# Mutating a nanobody against a DUF6968 domain-containing protein

The target is a DUF6968 domain-containing protein from a Chromatiales bacterium.

Target sequence: MDVPIAKSEIIYCSTDGEELATVIQVGQLRQQDEQRWACDVEIPGVERKRTIHGDDSLHALILAMGFLADRLEYLVTTGASVLSPDTREPAPISKIVPRL

Starting nanobody binder, numbered sequentially along its chain: QVQLQESGGGLVQAGGSLRLSCAASGSTSDIWLRGWYRQAPGKEREFVAGIYSFGLTVYADSVKGRFTISRDNAKNTVYLQMNSLKPEDTAVYYCAVSGFDGADYPYSDEEGYDYWGQGTQVTVSS

Folding the sequences together gives this model.
């Protein structure tokens, strides 16, 4: 993702115990046609770039944030963990990507 | 694998109400979007309503204000409350489910839905 509008640094711990310093990224809002907007999200090495679509730019952004929150929460429920890069302490997903 | 079972269809007079249910079973923890589609005879299947994993809802313009999608996560069930029914609401109603891998698709694009129910008939008489 070239120029994100928002980012948050994390340490992602996979179920195998491997750690990855990475970043949650939200891309620029873009209009694809008269009826559709897009917002990209990505977590390099964890979640490939996803193009989230909404009816307008706010809808696309809300869905992008909801995807990040629930996707990360799902990964944690399956055994992964997310650490704060400063303290290396576990961080609740709701503190990183608040639920809507 | 996810299996979907619709119920609650039937015959109702115009102005009446019905509630459709869609029970999901199998591997349901990775669900991103649950939706309802409908297909009238001789027409293409169309999006009706959807509910995202975090609870946000979306509706086709033709049903806004009359239909309400809701869910019971404990039962893995999604509901479509249909009020003020009109003859043009007559169709086979399908529930459909998208996992997180389908999130690249707009909510109204059938390509994003991995699993489909068998459908339930709704008939609205004048």
């Amino acid at each position: 993702m070239d120029v994100p509008i928002a980012k948050s640094e994390i340490i992602y711990c996979s179920t195998d115990g491997e750690e990855l310093a990475t970043v949650i990224q939200v891309g620029q809002l873009r209009q694809q046609d008269e009826q559709r907007w897009a917002c990209d999200v990505e977590i390099p090495g964890v979640e490939r770039k996803r193009t989230i679509h909404g009816d307008d730019s706010l809808h696309a952004l809300i869905l992008a944030m909801g995807f990040l929150a629930d996707r990360l929460e799902y990964l944690v429920t399956t055994g992964a963990s997310v650490l704060s890069p400063d303290t290396r302490e576990p961080a609740p997903i709701s503190k990183i990507v608040p639920r809507l | 694998q996810v299996q979907l079972q619709e119920s609650g269809g039937g015959l109702v007079q115009a102005g009446g109400s019905l509630r459709l249910s869609c029970a999901a079973s199998g591997s349901t923890s990775d669900i991103w979007l649950r939706g309802w589609y409908r297909q009238a005879p001789g027409k293409e299947r169309e999006f009706v309503a959807g509910i995202y994993s975090f609870g946000l809802t979306v509706y086709a313009d033709s049903v806004k204000g009359r239909f309400t999608i809701s869910r019971d996560n404990a039962k893995n069930t999604v509901y479509l409350q249909m009020n003020s029914l009109k003859p043009e609401d007559t169709a086979v109603y399908y529930c459909a489910v998208s996992g997180f891998d389908g999130a690249d698709y707009p909510y109204s694009d059938e390509e994003g839905y991995d699993y489909w129910g068998q459908g339930t008939q709704v008939t609205v008489s004048s």

All structures and binding effects here are computed predictions, not laboratory measurements.

## Y52G

Q: Does Y52G in CDR2 strengthen predicted binding to the target?

A: No, predicted binding gets weaker. Binder Y52 rests against L63 on a target helix, which glycine hardly reaches. Binder F54 also shifts away from L63, so the ring probably both covers this leucine and steadies the loop. The parent, meaning the best design so far, remains the starting nanobody.

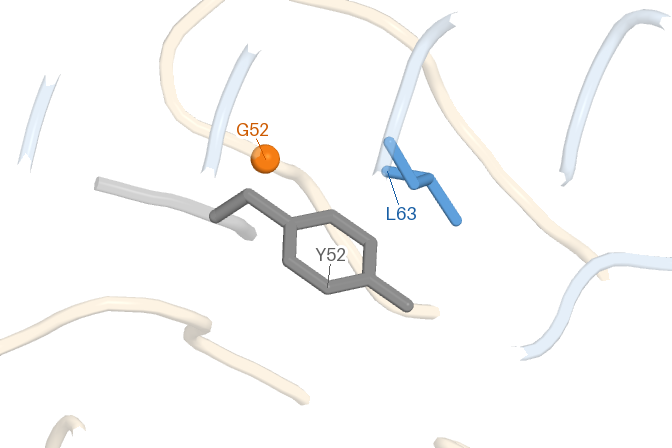
Y52G beside target L63, with the old side chain in gray, the new one in orange and target residues in blue. These views use one predicted model apiece and draw its polar contacts as dashes; only those that persist from model to model count as bonds in the text.

## F54Y

Q: Does F54Y in CDR2 compromise predicted binding relative to the parent?

A: Yes, severely. Binder F54 lies against target L63, G66 and L100, and its backbone hydrogen-bonds to target D70. Tyrosine bonds to the backbone of target I62 but gives up L100 and the D70 bond. Accommodating a hydroxyl in this largely nonpolar site may displace the ring.

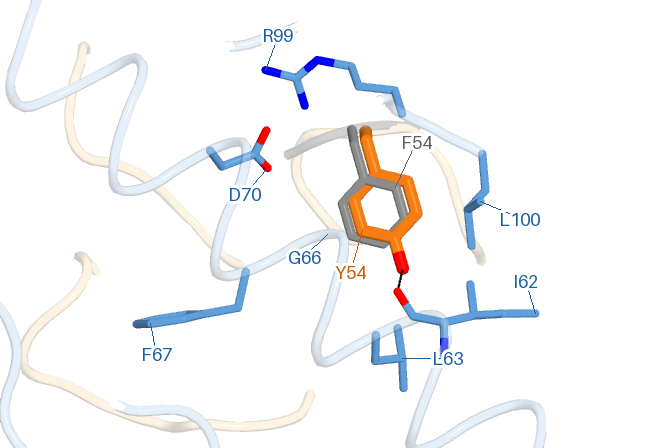
F54Y among target I62, L63, G66, F67, D70, R99 and L100.

## W32D

Q: If I introduce W32D in CDR1, does predicted binding go down?

A: Yes, it drops sharply. Binder W32 covers target G66 and F67, where the glycine leaves room for a broad ring. The mutant cannot be placed reliably on the target, plausibly because a small, charged side chain suits this greasy surface poorly.

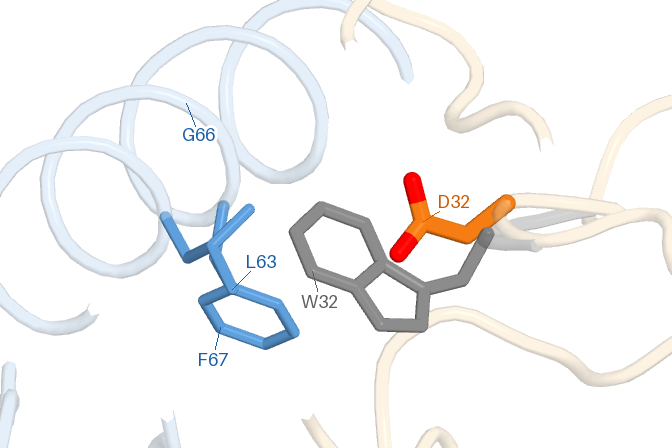
W32D laid onto the parent's pose, near target L63, G66 and F67.

## F100L

Q: Does F100L in CDR3 strengthen predicted binding?

A: No, it stays about the same. Leucine touches target F67, D70, R71 and Y74, just as phenylalanine does, suggesting that hydrophobic bulk matters here more than aromaticity. The parent keeps F100.

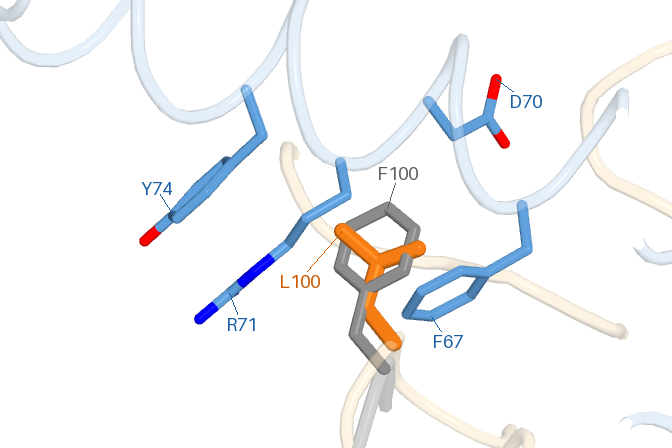
F100L against target F67, D70, R71 and Y74.

## Y107D

Q: Does Y107D in CDR3 compromise predicted binding?

A: Yes, badly. Binder Y107 hydrogen-bonds to D55 in a target loop and leans against both D55 and target H59. The mutant has no dependable pose. Aspartate removes the ring and would bring a negative charge near D55, either of which could be responsible.

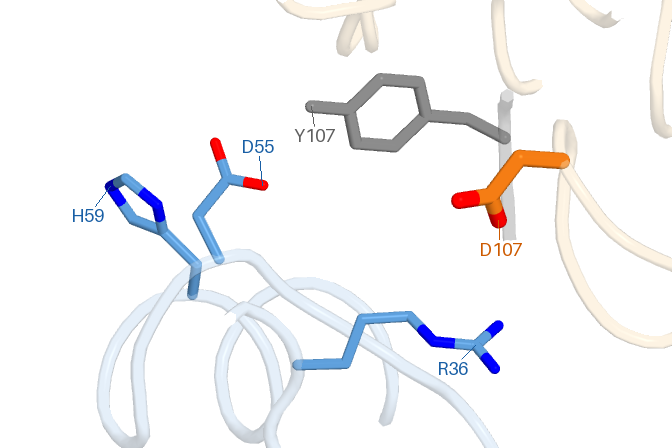
Y107D near target R36, D55 and H59.

## Y107F

Q: If I introduce Y107F instead, does predicted binding go down?

A: Yes, it drops. Phenylalanine still meets target D55 and H59 but cannot hydrogen-bond to D55. Since only the hydroxyl is removed, that bond appears to contribute beyond what the ring supplies.

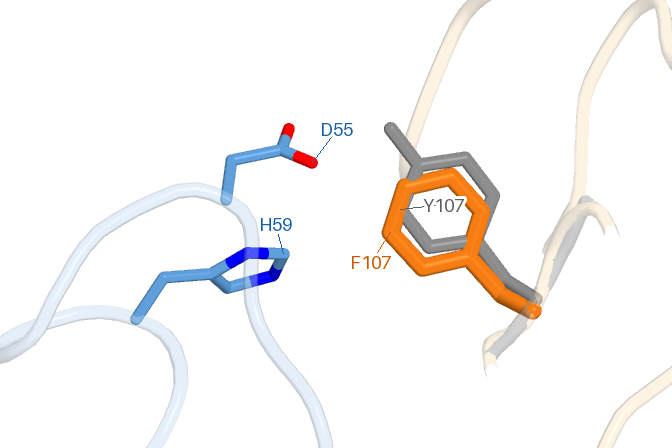
Y107F beside target D55 and H59.

## S29W

Q: Does S29W in CDR1 strengthen predicted binding?

A: No, it gets much weaker. Both serine and tryptophan touch target Y74, but in the mutant, binder F54 loses target L100 and binder Y107 loses target H59. The large indole may nudge the whole binder out of position, though the contacts do not establish this.

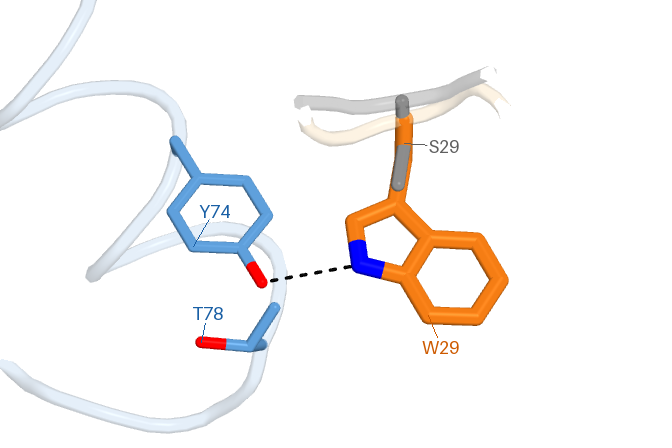
S29W near target Y74 and T78.

## V58F

Q: Does V58F in CDR2 compromise predicted binding?

A: Yes, it does. Binder V58 only grazes target D55. Phenylalanine reaches target L63, while binder Y107 loses contact with target H59. The added ring may crowd its neighbors, costing more than the new hydrophobic contact returns.

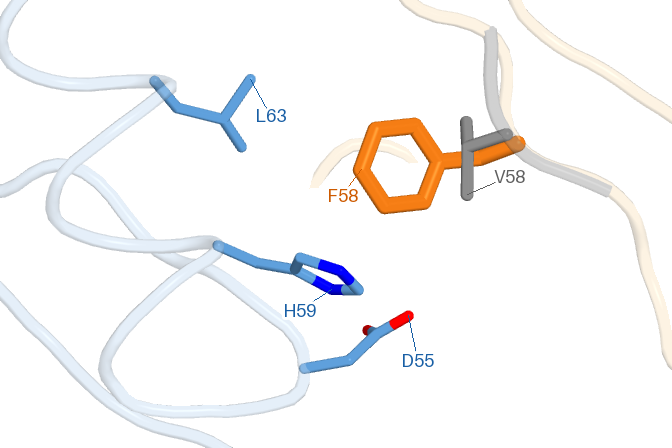
V58F near target D55, H59 and L63.

## Y52Q

Q: If I introduce Y52Q, does predicted binding go down?

A: Yes, steeply. Glutamine keeps tyrosine's contact with target L63, hydrogen-bonds to its backbone and reaches target G66. However, binder W32 loses G66, binder F54 loses L63, and binder S53 loses its bond to target D70. Together with Y52G, this suggests that the tyrosine ring organizes the surrounding side chains.

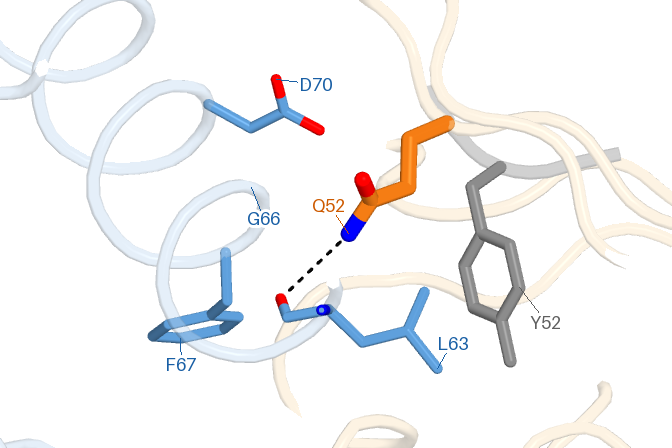
Y52Q with target L63, G66, F67 and D70.

## D101R

Q: Does D101R in CDR3 strengthen predicted binding?

A: No, it gets weaker. Binder D101 forms a salt bridge with R50 on a target strand, whereas arginine scarcely meets it. The backbone of binder F100 gains a hydrogen bond to R50, but this apparently cannot make up for replacing an attraction with like charges.

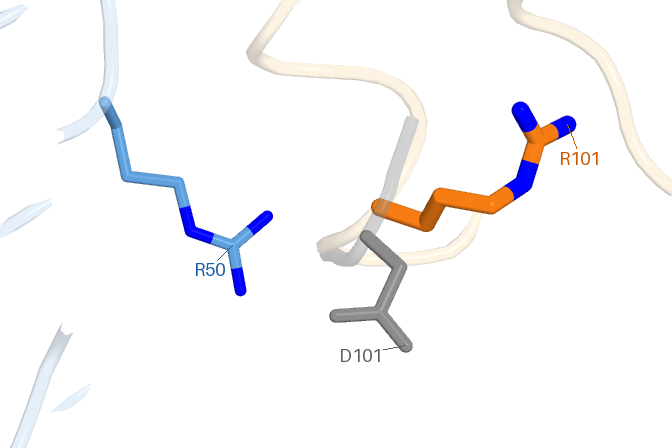
D101R beside target R50.

## P106D

Q: Does P106D in CDR3 compromise predicted binding?

A: Yes, it does. Binder P106 nestles against target strand residues R36 and H53, and aspartate keeps only H53. No salt bridge to R36 appears despite the opposite charges. Proline's compact ring and rigid backbone probably fit this spot better.

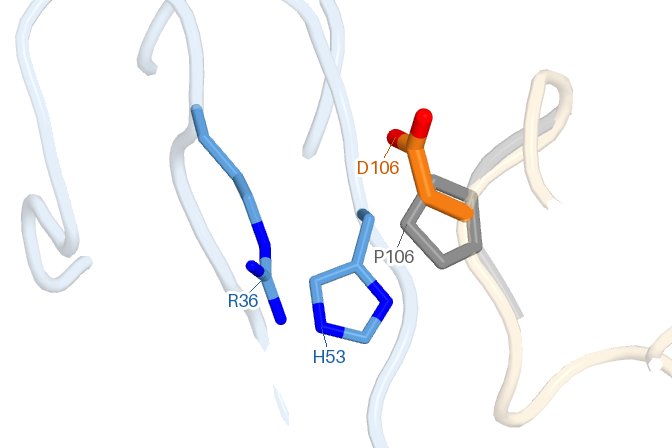
P106D near target R36 and H53.

## D104F

Q: If I introduce D104F in CDR3, does predicted binding go down?

A: Yes, it falls a long way. Binder D104 forms salt bridges with target R48 and R50 and hydrogen-bonds to the backbone of target T51, while its own backbone bonds to target H53. Phenylalanine cannot supply those side-chain bonds, which likely explains why the mutant finds no reliable placement.

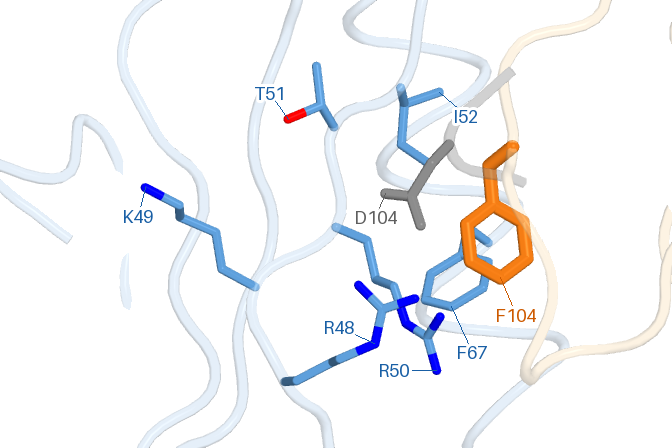
D104F near target R48, K49, R50, T51, I52 and F67.

## G102N

Q: Does G102N in CDR3 strengthen predicted binding?

A: Yes, it strengthens it. Neither glycine nor asparagine makes lasting contact with the target, but the backbone of neighboring binder D101 gains a hydrogen bond to target R50. The benefit may be indirect, with asparagine restraining a flexible loop. This mutant becomes the parent.

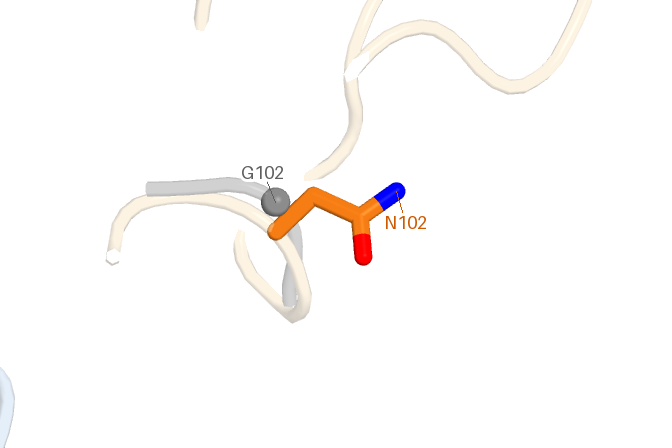
G102N, with no target residue close enough to be drawn.

## S98G

Q: Does S98G in CDR3 compromise predicted binding relative to the new parent?

A: No, it roughly matches it. Neither residue steadily touches the target, so the serine side chain seems to add little to the interface. The parent keeps S98.

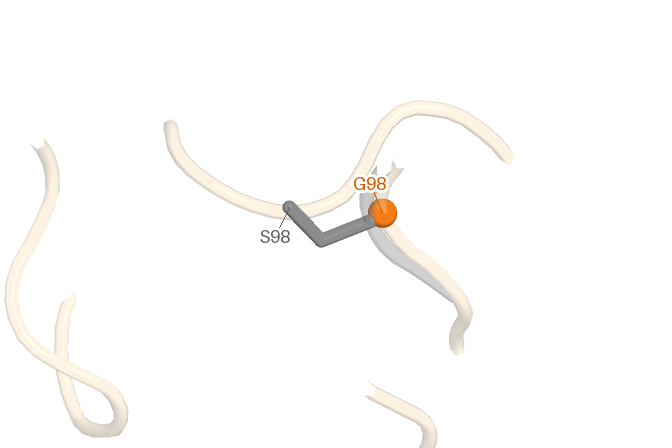
S98G, with no target residue near enough to appear.

## S53N

Q: If I introduce S53N in CDR2, does predicted binding go down?

A: No, it goes up. Asparagine stays against target D70 but lacks serine's hydrogen bond to it. Instead, binder W32 now bonds to D70, and both W32 and binder F54 settle against that residue. This closer fit seems to outweigh the loss of contact between W32 and target G66, and between binder S29 and target Y74. The parent now carries G102N/S53N.

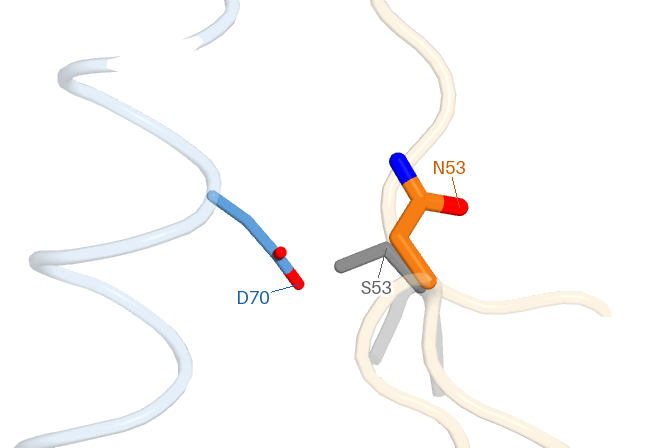
S53N beside target D70.

## Y107L

Q: Does Y107L strengthen predicted binding?

A: No, it gets weaker. In this parent, binder Y107 touches and hydrogen-bonds to target D55, whereas leucine holds no steady target contact. With aspartate and phenylalanine also falling short, the position appears to need tyrosine's combination of reach and hydroxyl.

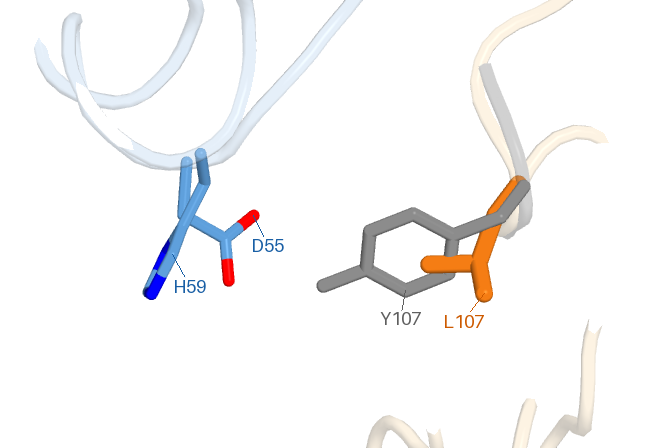
Y107L near target D55 and H59.

## W32Y

Q: Does W32Y compromise predicted binding?

A: Yes, it does. Tyrosine still lies against target F67 and D70, but trades tryptophan's hydrogen bond to D70 for one to the F67 backbone. Binder F54 also loses target I62. Taken with W32D, this suggests that the site prefers the broad indole.

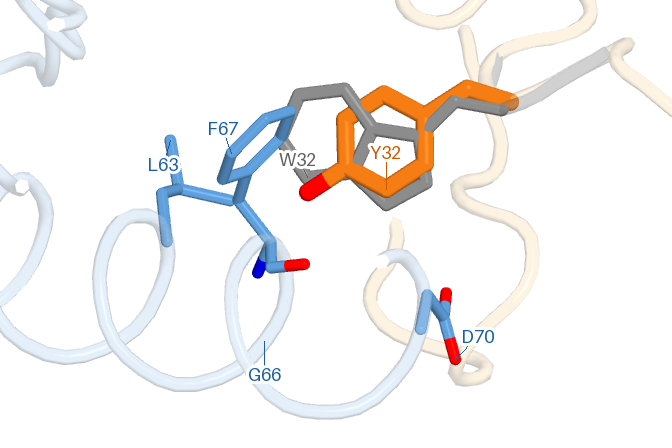
W32Y with target L63, G66, F67 and D70.

## S29L

Q: If I introduce S29L, does predicted binding go down?

A: No, it holds about steady. Binder S29 now only brushes target Y74, and leucine makes fuller contact without a clear benefit. This position seems to tolerate moderate bulk, although tryptophan fared badly in the earlier parent. The parent keeps S29.

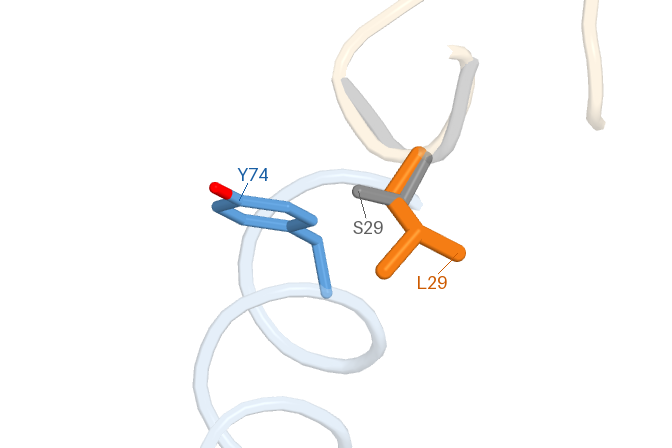
S29L beside target Y74.

## L56E

Q: Does L56E in CDR2 strengthen predicted binding?

A: Yes, it strengthens it. Glutamate rests against target L63 as leucine does, and no new salt bridge or hydrogen bond appears, so the contacts do not explain the gain. This mutant becomes the parent.

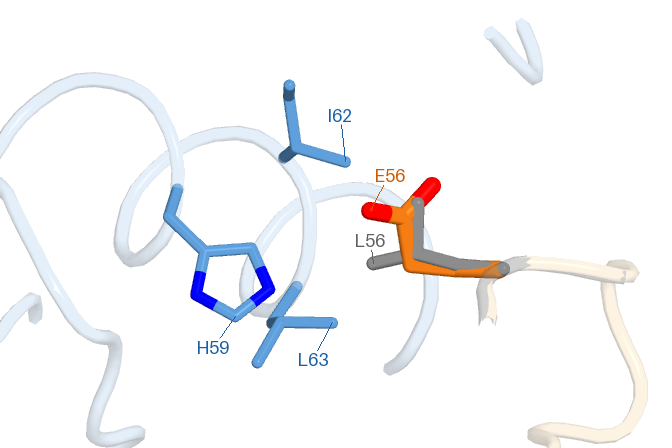
L56E near target H59, I62 and L63.

## The final design

The best design carries S53N/L56E/G102N. It is predicted to bind far better than the starting nanobody, and its interface is modelled with confidence.

Final sequence: QVQLQESGGGLVQAGGSLRLSCAASGSTSDIWLRGWYRQAPGKEREFVAGIYNFGETVYADSVKGRFTISRDNAKNTVYLQMNSLKPEDTAVYYCAVSGFDNADYPYSDEEGYDYWGQGTQVTVSS

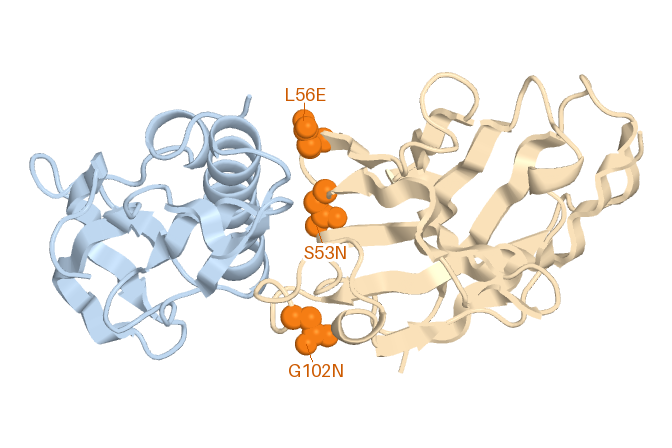
The whole final complex, with the target in pale blue, the binder in pale orange and the side chains that differ from the start as orange spheres.

## What this target wants from a binder

Along the target helix from I62 to Y74, the predictions favor large, mostly nonpolar side chains: binder W32 against F67 and D70, binder Y52 on L63, and binder F54 across I62, L63 and G66. Binder position 100 accepts phenylalanine or leucine. Asparagine is preferred to serine at binder position 53, and glutamate to leucine at 56.

In CDR3, the predictions favor binder D101 and D104 facing the target's basic R48 and R50 patch, binder P106 against target R36 and H53, and binder Y107 bonding to target D55. Asparagine at binder position 102 helps without steadily touching the target.

They argue against removing those acidic groups, replacing the rings at binder positions 32, 52, 106 or 107, adding a hydroxyl at 54, or placing bulky aromatics at 29 or 58. A new contact alone is a poor guide, since several mutants gain one while disturbing their neighbors and losing predicted binding.